# Mutating a nanobody against a bacterial 3'-5' exonuclease

Our target is a bacterial 3'-5' exonuclease: MFIFFDTETNGLPYNFNAPITEVDNWPRMIQLAWIQADAQQNEISRGNYLIFPENFYIYESVHGITNDKAVKEGHDLLEVLKIFAEVVKGSTVLVAHNISFDDKILGAEFIRKGLPNPMKELNRLCTMETTVDYVAIKSGNRNKFPKLEELHTKIFGQGFEGAHDAMNDVAALARCFWELKKNNIVSLY

Our starting nanobody, numbered sequentially along the chain, is: QVQLQESGGGLVQAGDSLRLSCAASGRTFGSYAMGWFRQAPGKEREFVAGISWSGDRTHYADFVKGRFTISRDNVKNTVYLQMNSLKPEDTAVYYCAAYNWPDWDEDEDEADYWGQGTQVTVSS

Co-folded model of the target and the binder:
Amino acid sequence: MFIFFDTETNGLPYNFNAPITEVDNWPRMIQLAWIQADAQQNEISRGNYLIFPENFYIYESVHGITNDKAVKEGHDLLEVLKIFAEVVKGSTVLVAHNISFDDKILGAEFIRKGLPNPMKELNRLCTMETTVDYVAIKSGNRNKFPKLEELHTKIFGQGFEGAHDAMNDVAALARCFWELKKNNIVSLY
Amino acid sequence: QVQLQESGGGLVQAGDSLRLSCAASGRTFGSYAMGWFRQAPGKEREFVAGISWSGDRTHYADFVKGRFTISRDNVKNTVYLQMNSLKPEDTAVYYCAAYNWPDWDEDEDEADYWGQGTQVTVSS
Repeated sequence: MFIFFDTETNGLPYNFNAPITEVDNWPRMIQLAWIQADAQQNEISRGNYLIFPENFYIYESVHGITNDKAVKEGHDLLEVLKIFAEVVKGSTVLVAHNISFDDKILGAEFIRKGLPNPMKELNRLCTMETTVDYVAIKSGNRNKFPKLEELHTKIFGQGFEGAHDAMNDVAALARCFWELKKNNIVSLY
Repeated sequence: QVQLQESGGGLVQAGDSLRLSCAASGRTFGSYAMGWFRQAPGKEREFVAGISWSGDRTHYADFVKGRFTISRDNVKNTVYLQMNSLKPEDTAVYYCAAYNWPDWDEDEDEADYWGQGTQVTVSS
């Protein structure tokens, strides 16, 4: 059972190498999206939750989520975390594009709410780090971390609609992962 | 709302060292990929050095040949350029760049934010 997920946040951490228990280091999650699928690619569940901003303001960002929208339409964080925790129980692999970021963002939110981190023992696959040489986009004489759109273009010859929307990104991530696995570009062992 | 401010420039003699700093400010700035570019009079802006958001990947333009070192302190939201063995041809305005991505790019058009620049002048 696989979980493909993406988060949007109100910023970046002060120190990327800090433990998630230093919650003030980590930005706040403002959107969580996921697709859960089995090994035959059957979708088991999905979620797309804008999060109510608890005691913070959302400033301009590339994600396009305004403070007004999050205040008016955002879901309660604790309730979203409990929903996601139930989804994770049946799963063995977390997949994201730049997973080391999203994993820590979400883990810090569980700690803020005094909940056990349901992802702690899962296997992780980063579609960004594992595809650097497959995508092979040069910056000078090196290959750079590919954006999700660049990975999708490498695999399918074209981009995808609605990039930078969390649910569209998760759907594209899942499509990319299945093709990478099928073609033995990424490995779960 | 990311603002970048360079400092540490000045007039030095060939062979000297300088350390440039770029302080980043904003509500949640701390881990963007960062880079240094420079522009000499009458020339185009050119890439000098880049550092990933975690600090574990770095890259340098060939013309620095191990003389420059990029580093970052994410607690202070600051990126540094240690410039050793300075030459008159290193005379330029040095610009800090930041990215909305974990990685830098040598193409100046891919940078998302720019500082105002700091002048470095190396006399012979």

Every structure and binding effect we discuss is a computed prediction, and none has been checked by experiment.

## Round 1: Tyr32Gly

We begin with Tyr32Gly in the binder's CDR1, and predicted binding is essentially unchanged. The tyrosine rests against target Leu12, whereas glycine hardly reaches it. Removing a whole ring at so little cost suggests that this contact contributes little. The starting design remains our reference, the best design so far.

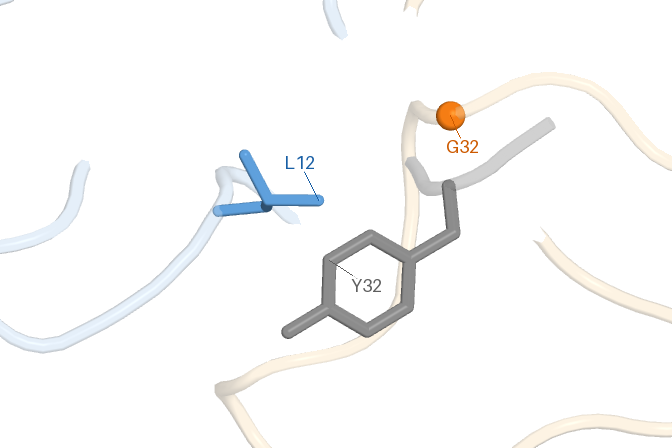
Tyr32Gly beside target Leu12, with the old side chain in gray, the new one in orange and the target in blue. Each close-up shows one of several predicted models, with close polar atoms joined by dashes; some don't hold up in repeat predictions, and the text doesn't count them.

## Round 2: Gly30Val + Asp105Lys

Next comes Gly30Val + Asp105Lys, a large predicted loss, so we keep the reference. Binder Gly30 grazes target Leu12, Pro13 and Tyr14, while Asp105 in CDR3 forms a salt bridge with target Lys144. The variant cannot be placed reliably, so we must reason from the old contacts. Lysine would put positive charge beside positive charge, and valine might crowd the target loop. Either could be responsible.

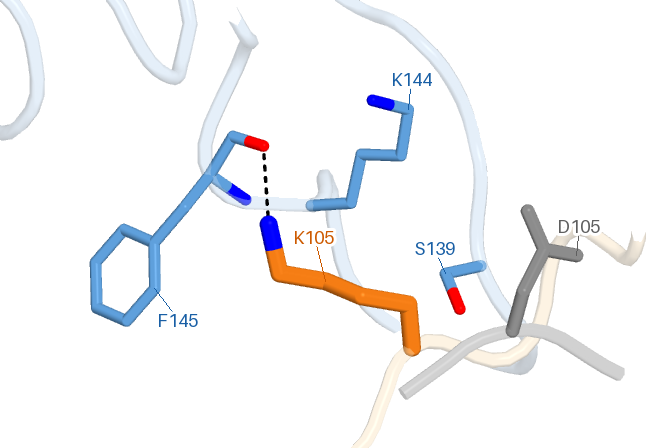
Asp105Lys with target Ser139, Lys144 and Phe145.

## Round 3: Asp103Ile + Trp104Asp

With Asp103Ile + Trp104Asp, both in CDR3, predicted binding is sharply reduced, and the pair is dropped. Binder Asp103 forms a salt bridge with target Arg142 and a hydrogen bond to the Phe145 backbone. Binder Trp104 lies against that same arginine and bonds to it through its own backbone. No dependable pose emerges for the variant. Isoleucine cannot supply those polar contacts, and an acid one position along apparently fails to compensate.

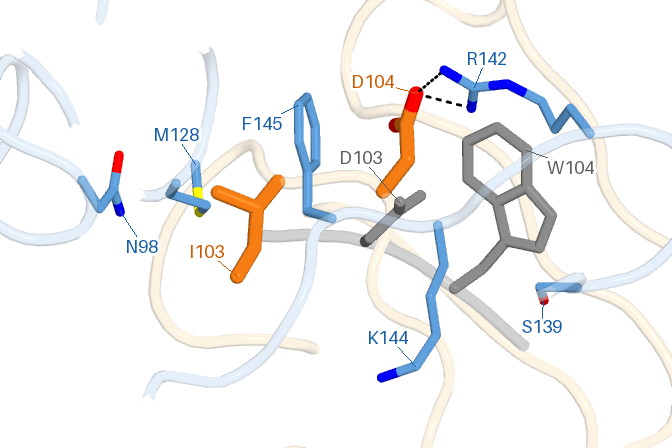
Asp103Ile + Trp104Asp near target Arg142, Lys144 and Phe145.

## Round 4: Phe29Leu + Trp101Tyr + Trp104Phe

Phe29Leu + Trp101Tyr + Trp104Phe gives a predicted gain and becomes the reference. In CDR1, Leu29 settles against target Tyr14, which phenylalanine only brushes. In CDR3, Tyr101 still touches target Phe145 and Lys147 but loses Met128, and its hydrogen bonding shifts from the backbone of Phe145 to that of Pro146 and Lys147. Binder Phe104 preserves the contacts with target Arg142.

Elsewhere, binder Ser31 gains a backbone hydrogen bond with target Pro13, framework Asn74 meets target Asn15, and binder Asp105 bonds to target Ser139. This round alone cannot tell us which mutation helps.

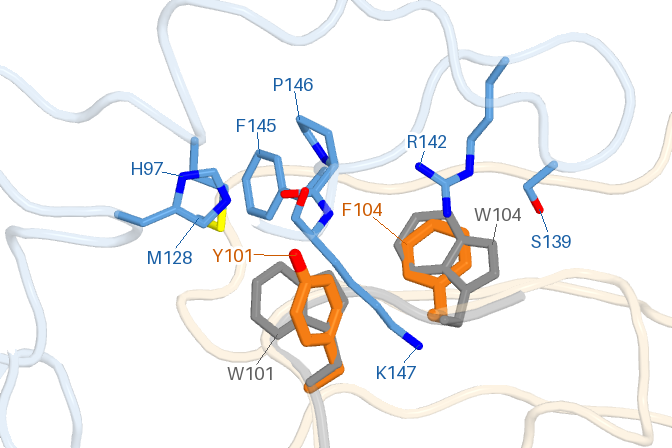
Trp101Tyr + Trp104Phe among target Met128, Arg142, Phe145, Pro146 and Lys147.

## Round 5: Gly30Ala + Asp105Ile

Gly30Ala + Asp105Ile brings a large predicted loss, and the reference stands. The variant has no trustworthy binding arrangement. Isoleucine can replace neither the aspartate's salt bridge to target Lys144 nor its hydrogen bond to Ser139. That is a plausible cause, although the added methyl at binder position 30 could also matter.

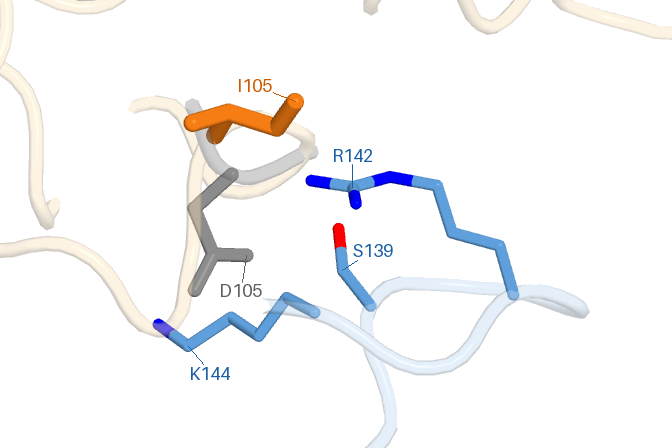
Asp105Ile laid onto the earlier design's pose, with target Ser139, Arg142 and Lys144.

## Round 6: Tyr101Trp

Now Tyr101Trp restores the original residue, and predicted binding is improved, giving us a new reference. Tryptophan again spans target Met128, Phe145, Pro146 and Lys147, exchanging tyrosine's hydrogen bonds for its own to the Phe145 backbone. The larger ring probably fills this site better. We can also infer that the gain in round 4 comes from Phe29Leu, Trp104Phe or both, and both carry forward.

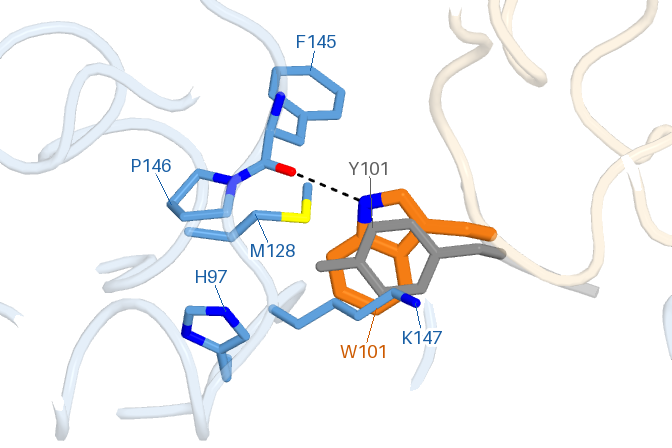
Tyr101Trp with target His97, Met128, Phe145, Pro146 and Lys147.

## Round 7: Ser54Thr + Asp105Asn + Glu106Arg

For Ser54Thr + Asp105Asn + Glu106Arg, predicted binding is greatly reduced, and none is retained. In the reference, CDR2's Ser54 just reaches target Asn17, binder Asp105 pairs with target Lys144, and the backbone of binder Glu106 bonds to target Ser139. The variant's placement is uncertain. Removing two acids and adding an arginine probably suits this lysine- and arginine-rich target loop poorly, but we cannot separate the effects.

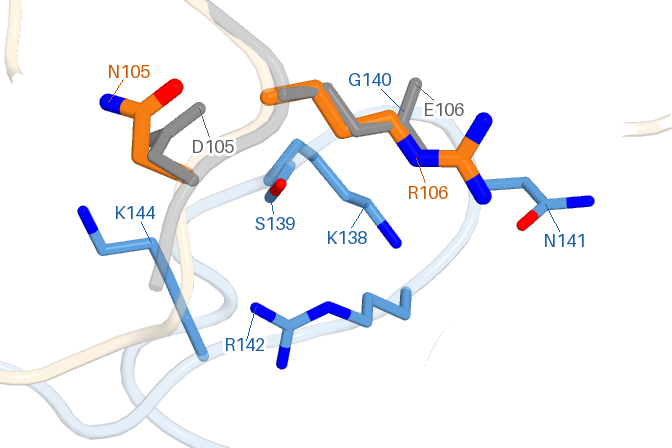
Asp105Asn + Glu106Arg laid onto the earlier design's pose, near target Lys138, Ser139, Arg142 and Lys144.

## Round 8: Trp101Gly

Trp101Gly produces a large predicted loss, so tryptophan stays. Glycine removes the ring that covers target Met128 and Phe145 through Lys147, and the model no longer finds a convincing complex. Tryptophan outperforms tyrosine, and glycine fares far worse, which suggests that this position needs a broad aromatic surface.

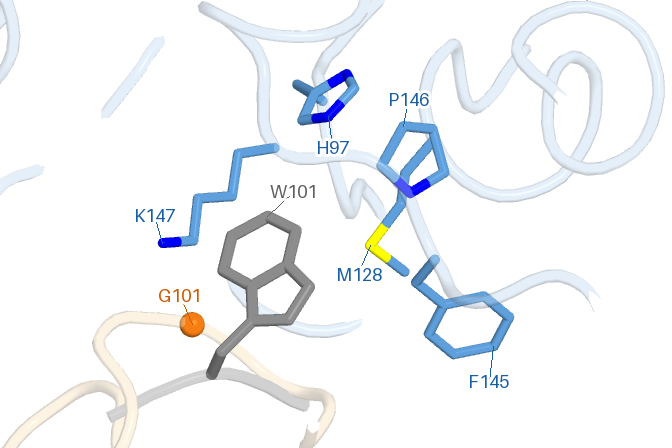
Trp101Gly beside target Met128, Phe145, Pro146 and Lys147.

## Round 9: Asp103Gly

With Asp103Gly alone, predicted binding is strongly reduced, and we keep the aspartate. Its side chain pairs with target Arg142 and lies along Lys144 and Phe145. Glycine offers neither charge nor bulk, may loosen CDR3, and leaves the pose unresolved. Losing this aspartate could therefore be enough to explain round 3.

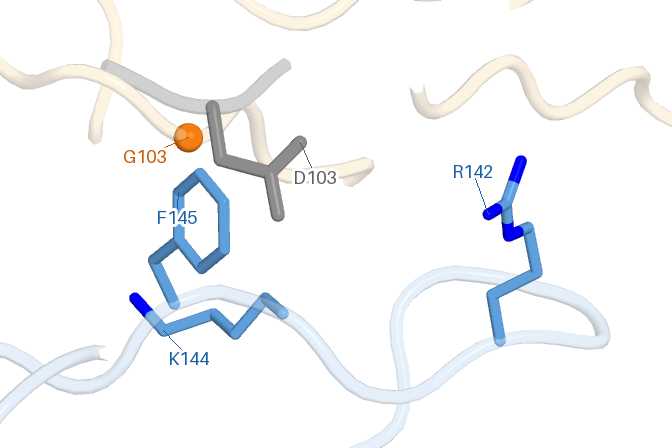
Asp103Gly with target Arg142, Lys144 and Phe145.

## Round 10: Asp105Asn

Asp105Asn by itself is a large predicted loss and is set aside. Notice how small the chemical change is. Asparagine has nearly the same shape and could still hydrogen-bond to target Ser139, but it cannot form the salt bridge to Lys144, and no reliable pose remains. Negative charge seems to be the requirement, consistent with the variants carrying lysine or isoleucine here.

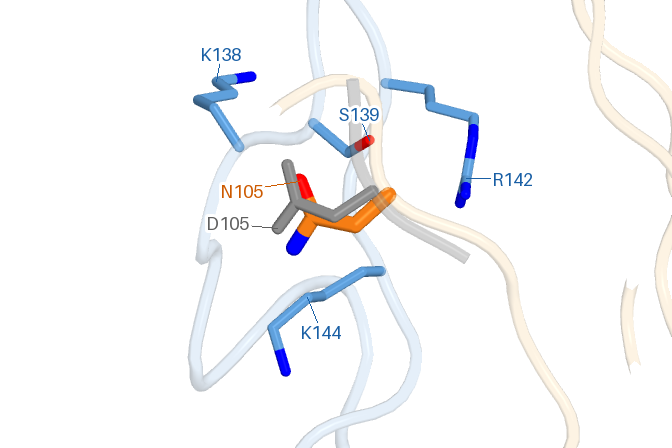
Asp105Asn near target Lys138, Ser139, Arg142 and Lys144.

## Round 11: Gly30Ser + Tyr32Ile

Back in CDR1, Gly30Ser + Tyr32Ile greatly reduces predicted binding, so the reference holds. Binder Gly30 skims target Leu12, Pro13, Tyr14 and Phe16, and binder Tyr32 leans on target Leu12. The new contacts are too uncertain to read. Since position 32 tolerates glycine, we might suspect that position 30 has no room for a side chain. However, branched isoleucine could cause trouble of its own.

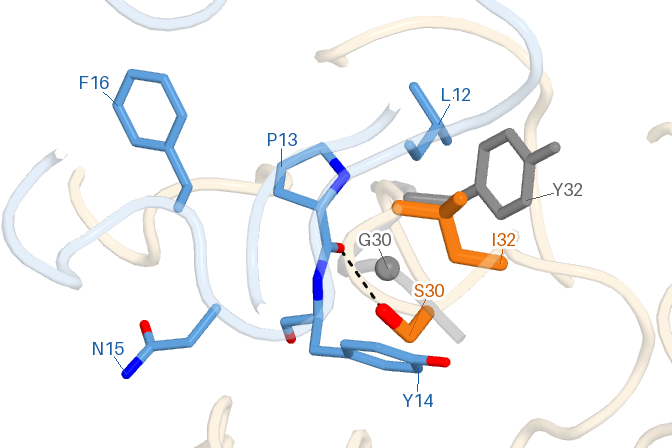
Gly30Ser + Tyr32Ile along target Leu12 through Phe16.

## Round 12: Arg57Met

Arg57Met, in CDR2, gives a predicted loss and is not kept. The binder's arginine sits close to target Arg142, so removing its charge might look helpful. But it also hydrogen-bonds to the backbone of target Asn143. Methionine keeps the contact with target Phe145 and loses that bond, which apparently outweighs any relief from repulsion.

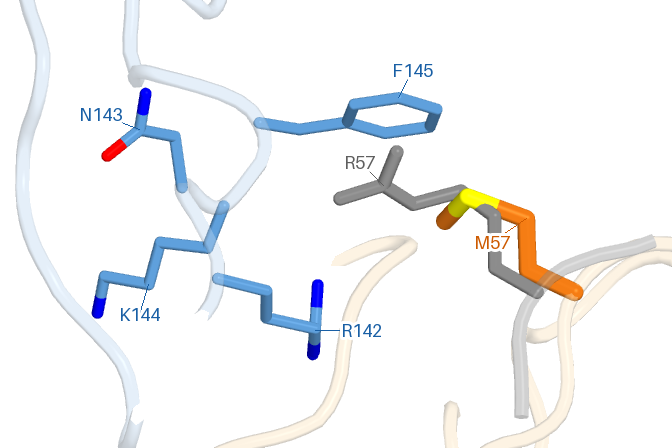
Arg57Met with target Arg142, Asn143, Lys144 and Phe145.

## Round 13: Tyr32Arg + Trp53Val

With Tyr32Arg + Trp53Val, predicted binding is improved, and both enter the reference. Locally, contacts actually shrink. Binder Arg32 scarcely meets target Leu12, and binder Val53 keeps target Phe16 while giving up Asn98 and Phe101.

The additions lie elsewhere: binder Arg27 rests on target Tyr14, binder Gly30 makes a backbone-to-backbone hydrogen bond with target Phe16, and framework Asn74 bonds to target Asn15. Perhaps less bulk in CDR2 lets the nanobody sit more closely against this loop.

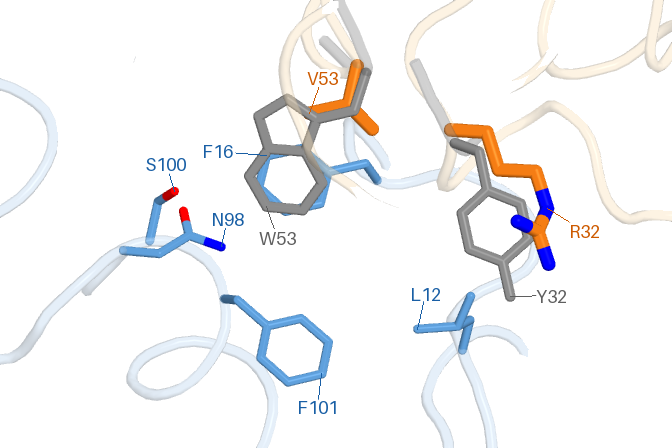
Tyr32Arg + Trp53Val with target Leu12, Phe16, Asn98 and Phe101.

## Round 14: Arg32Tyr + Asp109Ser

Arg32Tyr + Asp109Ser leaves predicted binding about the same, and the reference stays. Tyrosine now only grazes target Leu12, as arginine does, and binder position 109 makes no lasting contact either way. Binder Thr28 gains a hydrogen bond to the backbone of target Tyr14 as binder Arg27 loses contact with that residue, and binder Asp105 nestles against target Lys144. That tyrosine can return without evident cost points toward Trp53Val as the useful mutation in round 13.

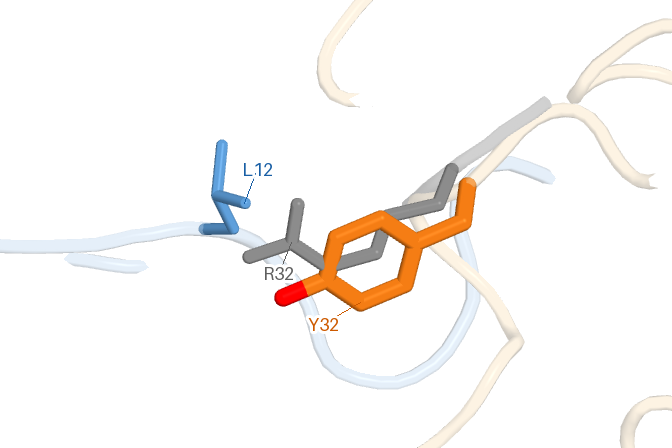
Arg32Tyr beside target Leu12.

## Round 15: Asp109Ser

Asp109Ser alone is predicted to be neutral and is not adopted. Neither side chain at this CDR3 position steadily engages the target, although binder Asp105 again adds contact with target Lys144. So an acid seems to matter where it has a partner. This result also makes it unlikely that opposing effects cancel in round 14.

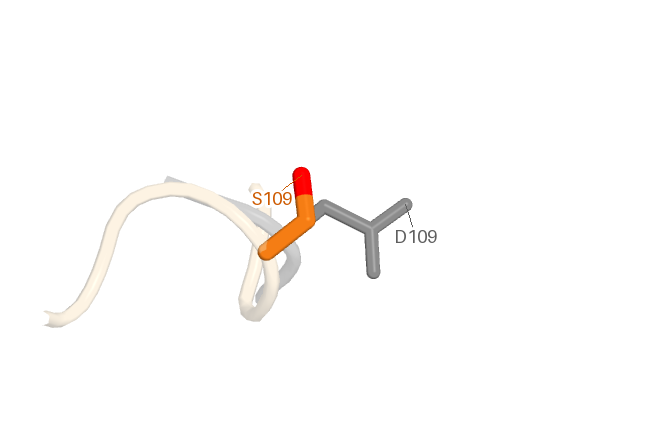
Asp109Ser, with no target residue close enough to be drawn.

## What this target wants from a binder

Our best design comes from round 13 and carries Phe29Leu + Tyr32Arg + Trp53Val + Trp104Phe. It shows a large predicted gain over the start, with moderate confidence in the modeled interface.

Its sequence is: QVQLQESGGGLVQAGDSLRLSCAASGRTLGSRAMGWFRQAPGKEREFVAGISVSGDRTHYADFVKGRFTISRDNVKNTVYLQMNSLKPEDTAVYYCAAYNWPDFDEDEDEADYWGQGTQVTVSS

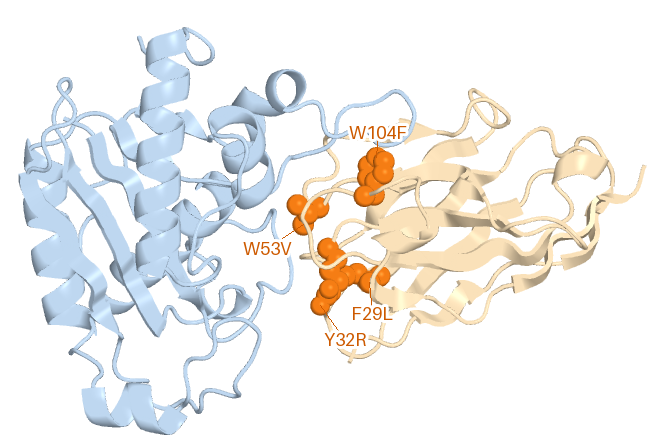
The final complex, with the target in pale blue, the binder in pale orange and side chains that differ from the start as orange spheres.

The predictions favor a CDR3 that meets the target's basic loop, Lys138 through Lys147, with aromatic surface and well-placed acids. On the binder, that means tryptophan at 101 and aspartates at 103 and 105, the acids facing target Arg142 and Lys144. Phenylalanine suffices at binder position 104, and Arg57 supports this patch from CDR2 by bonding to the target backbone.

Against target Leu12 through Asn17, the predictions favor a close fit, probably helped by valine at binder position 53 and possibly by leucine at 29. Binder Gly30 is prudent to keep, although it is never mutated alone, while positions 32 and 109 tolerate some change. What the predictions warn against is shrinking binder Trp101, removing the charge at 103 or 105, or giving up Arg57's hydrogen bond simply to separate like charges.